The target is a protein-tyrosine-phosphatase from Bacteroidota.

Target sequence: MASPPKKILLVCLGNICRSPMAEGLLREMAKQRGLRIRTDSAGTGDSHIGQAPDPRAQTEMRRHGIRISDLRARQFTRADFERFDLLLAMDQHNLRDMQRLAPSPELAAKARLMLDWSSDRKGGDVPDPWYGGSEGFGPVHNMLREALETLLDELEHAG

Starting minibinder sequence: GLSESEREKMEKYEKAYQALVKLGEKYDRKADRIAEERGANREEEVRIMQEAAKEYQEEAKFI

Predicted structure:
Amino acid sequence: MASPPKKILLVCLGNICRSPMAEGLLREMAKQRGLRIRTDSAGTGDSHIGQAPDPRAQTEMRRHGIRISDLRARQFTRADFERFDLLLAMDQHNLRDMQRLAPSPELAAKARLMLDWSSDRKGGDVPDPWYGGSEGFGPVHNMLREALETLLDELEHAG
Amino acid sequence: GLSESEREKMEKYEKAYQALVKLGEKYDRKADRIAEERGANREEEVRIMQEAAKEYQEEAKFI
């Protein structure tokens, strides 16, 4: 019997830069590995609800063959703790905001930092590339990919 | 409740971001045309995306 898909939510502040990049990466990398993972993303703020990803994020992802242009920003809610098995915050502020909404300590434990899976930046933040030019989006992509490779290795072996 | 100064800053920011969005649409269309051509050239698509990133640098400096 096939296991139900692991459900993973990527969370940042606005849901137009870091978390849609992470969602696109996770979706594509899981597909390439043949892993059954359902992906979504959300934001802890409400400034961009309904908006497509930042064009700089879309361009960076397209450089890597990944389209995220169909994604739309949505609000993170406490119901997400029930809906997903693992919730990955891009930074400490995101994590704290999510945990404030958690219905119980048990559900709060589903929320982790994305870079908890980083080999050399464990427990760190994925920097917010929103302010500035397009220079910050390449490093964000690289940090996310490196951490997601480790996460997917872990999930693959736990199967 | 925003002050008038805060409203002016938000308006300028929104205009800069909308200019960035329009630039992104331009490069998206260019990349789509390349991807749809027979013998689609992945290397050229990447170069177009790199050109876009450089141009975003200019538009985003007001964000």

Nothing here is measured in the laboratory: all structures and effects on binding are computed predictions.

The first candidate changes the binder by Leu20→Lys, Asp28→Lys and Glu45→Phe, and is predicted to bind more weakly than the starting design. Leu20 originally rests against target Pro55 and Arg56, while Asp28 and Glu45 form salt bridges with target Arg62. The candidate has no reliably modelled pose. Replacing acids with a lysine and a phenylalanine beside an arginine is plausibly unfavorable, but the individual effects cannot be separated.

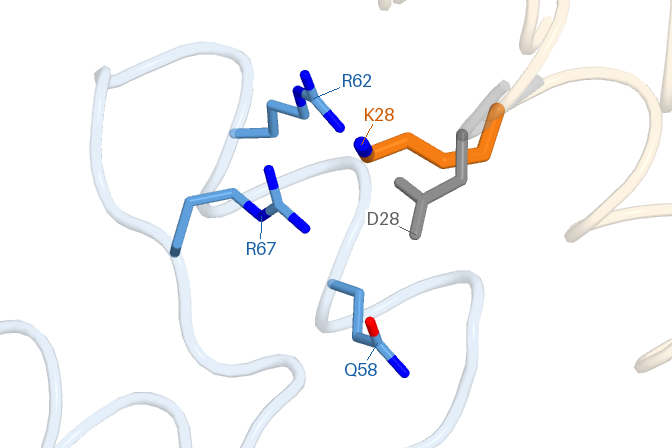
Asp28→Lys near target Gln58, Arg62 and Arg67, with the old side chain in gray, the new one in orange and target residues in blue. Each close-up shows one of several predicted models, with close polar atoms joined by dashes; the text counts only contacts that most of the models share.

Tyr17→Glu, Glu45→Gln and Ala52→Val, also made on the starting binder, leave predicted affinity about unchanged. Position 17 keeps its contact with target Pro55 but loses target Trp130 and brings a like charge near target Asp54. The salt bridge from position 45 disappears too. In the shifted pose, Asp28 gains a backbone hydrogen bond with target Arg67, which may compensate. The starting sequence remains the working design.

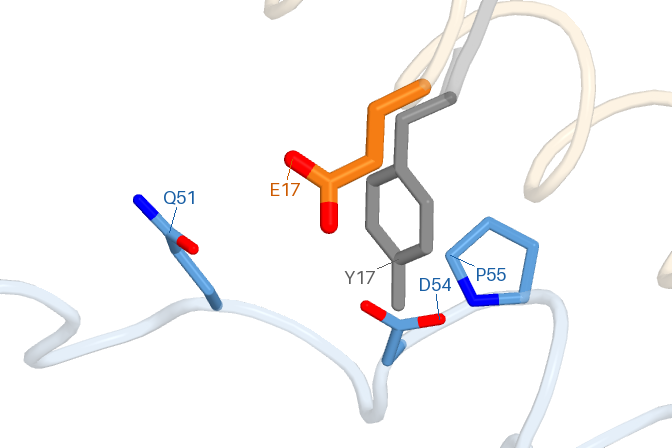
Tyr17→Glu beside target Gln51, Asp54 and Pro55.

Ala31→Glu, in the binder's first helix, brings a large predicted gain. Where alanine lies against target Arg62, the longer, negatively charged glutamate forms a salt bridge with target Arg67. The binder also shifts, so that its Tyr17 hydrogen-bonds to the backbone of target Ala52 and Asp54. Both the charge pairing and the new seating may contribute, and this candidate becomes the working design.

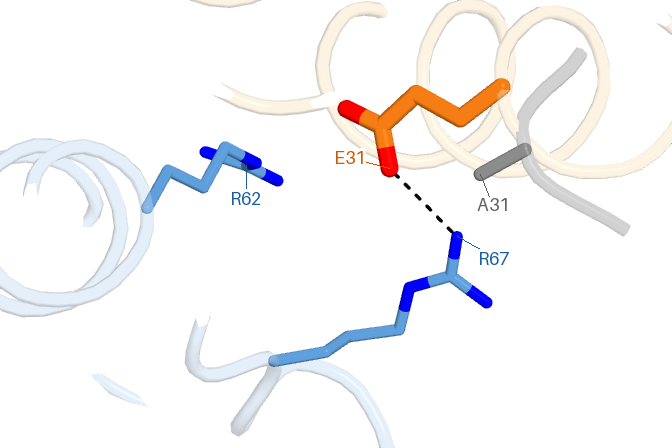
Ala31→Glu with target Arg62 and Arg67.

Together, Gly24→Tyr and Glu25→Asp are expected to reduce affinity sharply. Beforehand, Gly24 only grazes target Arg62, as Glu25 does target Arg72. An aromatic ring may not fit where glycine leaves room, although the candidate yields no dependable pose to confirm this. Neither change is kept.

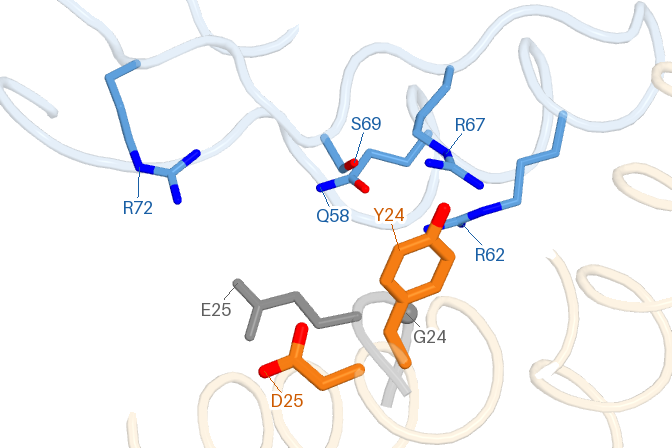
Gly24→Tyr and Glu25→Asp near target Gln58, Arg62, Arg67, Ser69 and Arg72.

Leu20→Met on its own is predicted to be severely damaging. Leucine sits against target Pro55, and with methionine the binder can no longer be placed with confidence. Both side chains are hydrophobic, which suggests that the branched shape of leucine suits the proline ring better than a flexible, unbranched chain. Leucine stays.

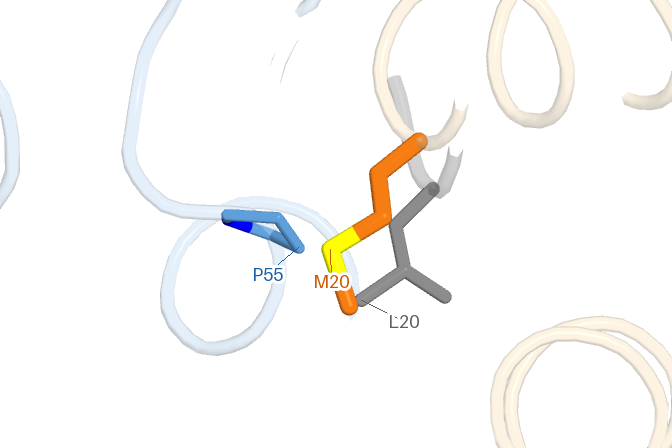
Leu20→Met next to target Pro55.

The combination of Val21→Ile, Asp28→Leu and Asp32→Ala gives a large predicted loss and is set aside. Ile21 still meets target Pro55, but no longer target Ala52. Asp28 gives up salt bridges with target Arg62 and Arg67 for a leucine touching only target Ser69, and Ala32 loses the bridge to target Arg67. Poorer charge pairing is a likely cause, though no change is isolated.

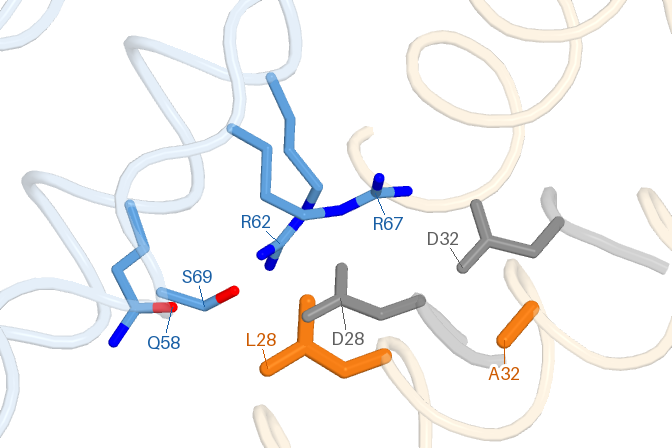
Asp28→Leu and Asp32→Ala with target Gln58, Arg62, Arg67 and Ser69.

With Tyr17→Ile and Asp28→Ala, the binder is predicted to bind far more weakly, and the working design stands. No trustworthy pose emerges. Isoleucine lacks the hydroxyl that tyrosine offers to the backbone of target Ala52 and Asp54, and alanine cannot pair with target Arg62 or Arg67, so either loss could be responsible.

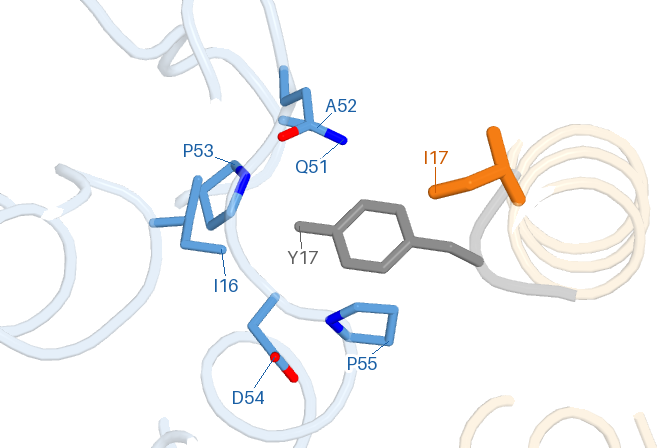
Tyr17→Ile among target Ile16, Gln51, Ala52, Pro53, Asp54 and Pro55.

Asp28→Trp alone is predicted to be tolerated, with about the same affinity. The aspartate's salt bridges vanish, but tryptophan lies against target Gln58 and Arg62 and hydrogen-bonds to that glutamine. Its broad ring apparently makes up for the lost charge pairing, so an acid is not indispensable here, and its removal need not explain the earlier losses. The change is not carried forward.

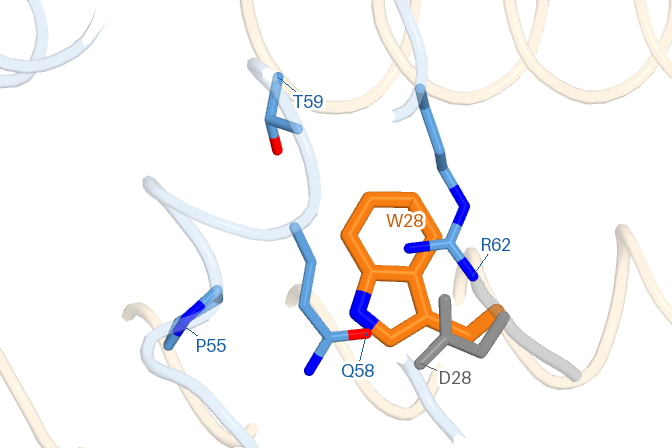
Asp28→Trp with target Pro55, Gln58, Thr59 and Arg62.

Pairing Asp28→Tyr with Gln57→Tyr is expected to reduce affinity greatly. The changes replace an acid bridging target Arg62 and Arg67 and a glutamine resting on target Thr59, and the resulting pose is uncertain. Since tryptophan is accommodated at position 28, bulk there is an insufficient explanation, and the cause remains open. Both changes are dropped.

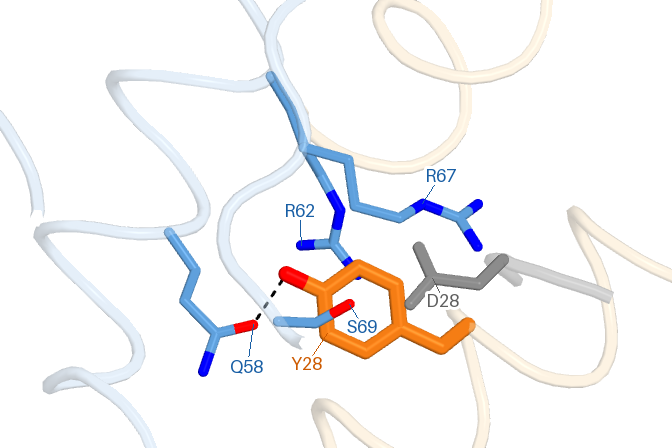
Asp28→Tyr near target Gln58, Arg62, Arg67 and Ser69.

In the binder's second helix, Ala53→Phe and Glu58→Lys produce a large predicted loss and are discarded. Ala53 lightly brushes target Arg62, whereas Glu58 has no lasting target contact. Crowding by phenylalanine is a reasonable guess, but there is no reliable model of the new complex.

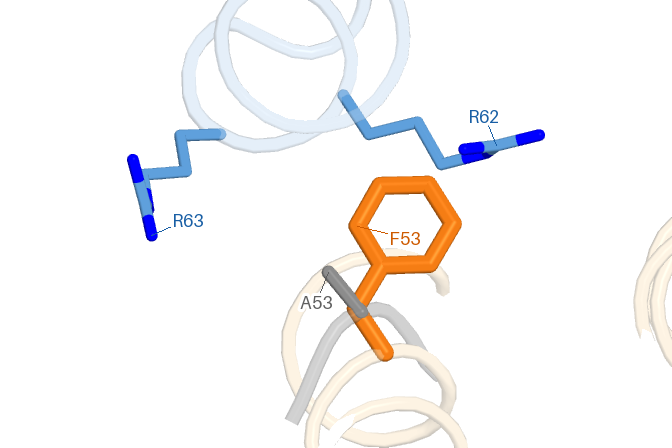
Ala53→Phe beside target Arg62 and Arg63.

A candidate carrying Glu14→Lys, Val21→Arg and Glu25→Lys is predicted to bind much more weakly and is not retained. Of the original residues, only Val21 makes substantial contact, with target Ala52 and Pro55. The candidate cannot be positioned with confidence, perhaps because it loses this small hydrophobic side chain while adding positive charge opposite an arginine-rich surface.

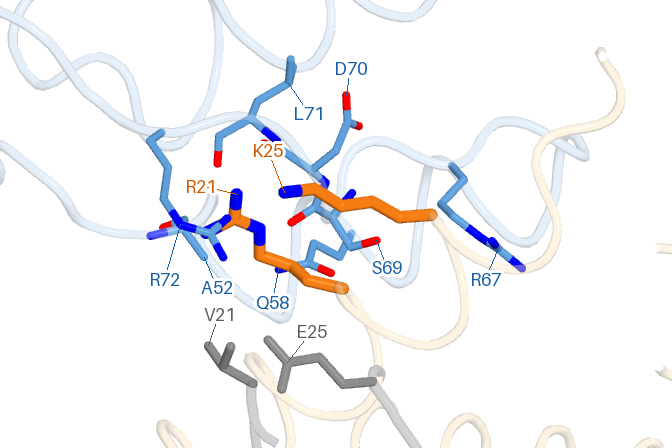
Val21→Arg and Glu25→Lys with target residues including Ala52, Gln58, Arg67 and Arg72.

Glu31→Ala, Tyr56→Met and Gln57→Glu are jointly predicted to be advantageous. Returning to alanine sacrifices the bridge from position 31 to target Arg67. However, Met56 settles against target Thr59 and Arg62, where tyrosine only skims target Pro55 and Thr59, and position 57 exchanges contact with target Thr59 for a salt bridge with target Arg63. These gains on the second helix seem to outweigh the sacrifice, and all three changes enter the working design.

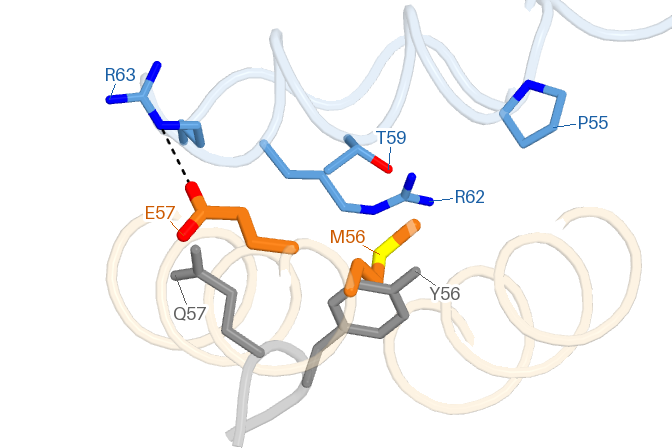
Gln57→Glu and Tyr56→Met with target Pro55, Thr59, Arg62 and Arg63.

Glu45→Gln, now made alone, gives a large predicted loss. Glutamate bridges to target Arg67, whereas the similarly sized but neutral glutamine holds no stable contact, which points to the charge as the important feature. The same change is tolerated in the second candidate, so its cost apparently depends on the pose and accompanying residues. Glutamate is kept.

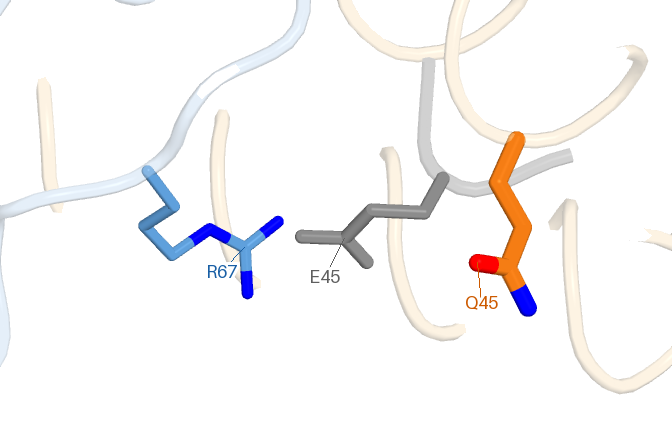
Glu45→Gln next to target Arg67.

Ala53→Val with Ile63→Leu is predicted to be strongly damaging. Position 53 moves from target Arg62 and Arg63 to target Arg56, and the binder's terminal residue loses both its packing against target Arg56 and its backbone hydrogen bond with target Ser134. As the pose shifts, binder Tyr17 leaves target Pro55. Either modest alteration in shape could unseat the binder, and neither is adopted.

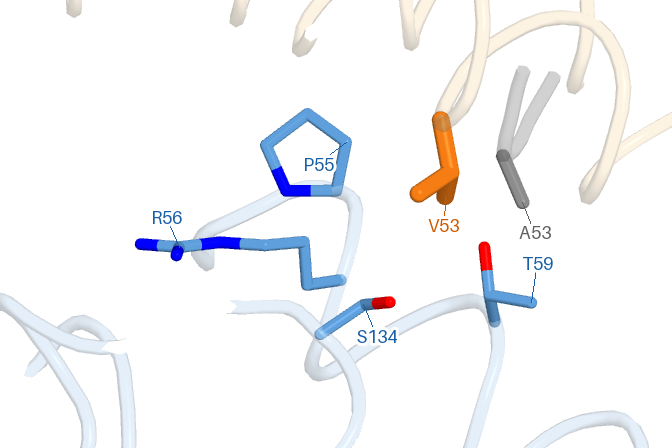
Ala53→Val with target Pro55, Arg56, Thr59 and Ser134.

Introducing Glu45→Tyr and Ala53→Asp is expected to reduce affinity steeply, so the working design is unchanged. Tyr45 makes only glancing contact with target Gly65 and Arg67 in place of the salt bridge. Asp53 stays against target Arg62 without forming a bridge and loses target Arg63. The result agrees with a need for charge at position 45 in this design, although the aspartate may also contribute.

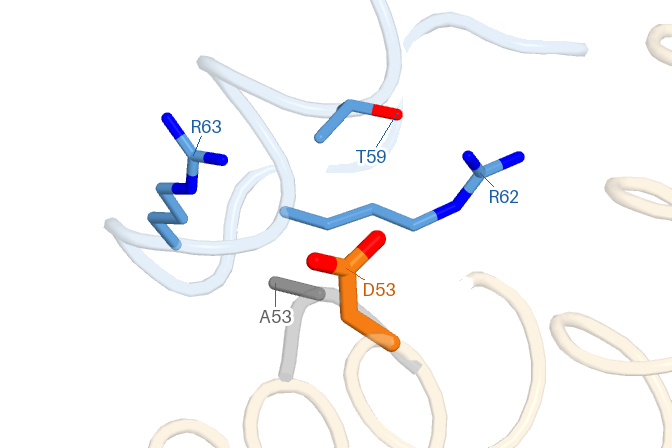
Ala53→Asp near target Thr59, Arg62 and Arg63.

With Lys12→Arg and Tyr13→Arg, the binder is predicted to bind more tightly. Position 12 has no persistent contact before or after, and position 13 trades a faint touch on target Arg56 for one on target Tyr131, so direct contacts do not explain the gain. It may come from the shifted pose, in which binder Tyr17 reaches target Trp130, Leu20 meets target Arg56 and Asp32 bridges to target Arg62, although Asp28 loses contacts with target Arg67 and Ser69. Both changes join the working design.

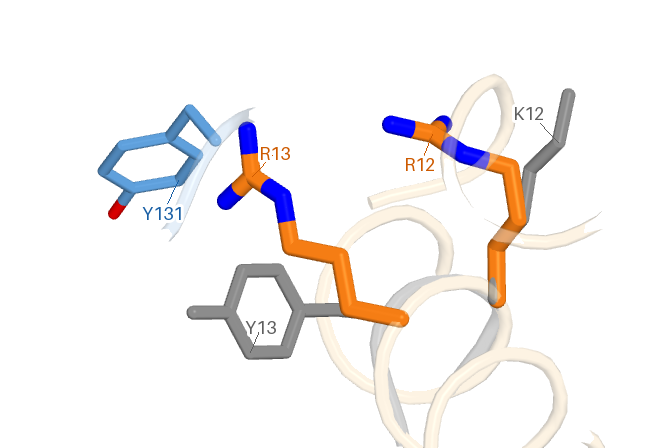
Tyr13→Arg and Lys12→Arg, shown with target Tyr131.

Val21→Leu is predicted to be tolerated, with essentially unchanged affinity. Both side chains rest against target Pro55, and the extra carbon appears to add nothing useful. Valine is retained.

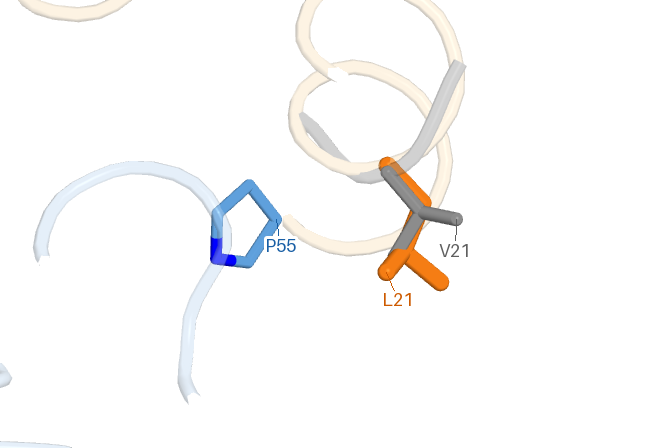
Val21→Leu beside target Pro55.

The best design overall is the sixteenth candidate: GLSESEREKMERREKAYQALVKLGEKYDRKADRIAEERGANREEEVRIMQEAAKEMEEEAKFI

It differs from the start by Lys12→Arg, Tyr13→Arg, Tyr56→Met and Gln57→Glu, position 31 having returned to alanine. Its interface is modelled with confidence, and it is predicted to bind far more tightly than the starting design.

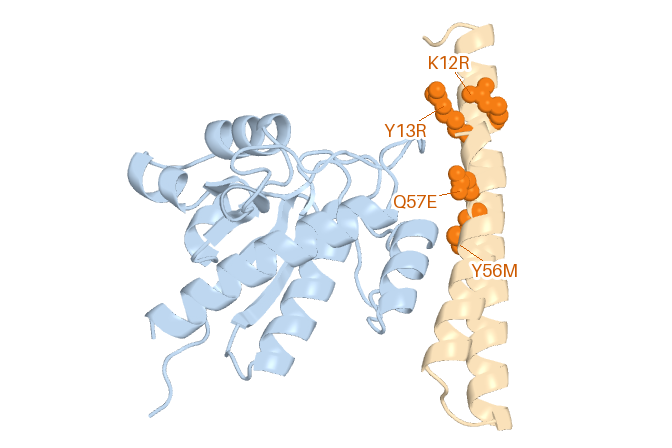
The whole final complex, with the target in pale blue, the binder in pale orange and side chains that differ from the start as orange spheres.

The predictions favor a binder that covers the region around target Pro55 with well-fitted aromatic and hydrophobic side chains. Binder Tyr17, Leu20, Val21 and Met56 all meet this proline. Tyr17 and Ile63 also reach target Trp130, while Met49 lies across target Thr59, Arg62 and Arg63. Shape appears to matter, since position 20 prefers leucine to methionine, whereas position 21 accepts either valine or leucine.

Opposite the target's arginines, the predictions favor acids. Binder Asp28, Asp32 and Glu45 converge on target Arg62 in the final model, although tryptophan can stand in at position 28 in an earlier design. Nearby, binder Arg42 hydrogen-bonds to the backbone of target Arg63, and Gln50 rests against that residue. Glutamates at positions 31 and 57 reach target Arg67 and Arg63, respectively, in earlier poses, but neither bridge is part of the final interface.

The clearest changes to avoid, each predicted to be damaging alone, are methionine at position 20 and neutralizing Glu45 where it pairs with target Arg67. Positive charge at binder positions 20, 21, 25 and 28, and larger side chains in place of Gly24 or Ala53, also look unfavorable, though that evidence comes only from combined changes.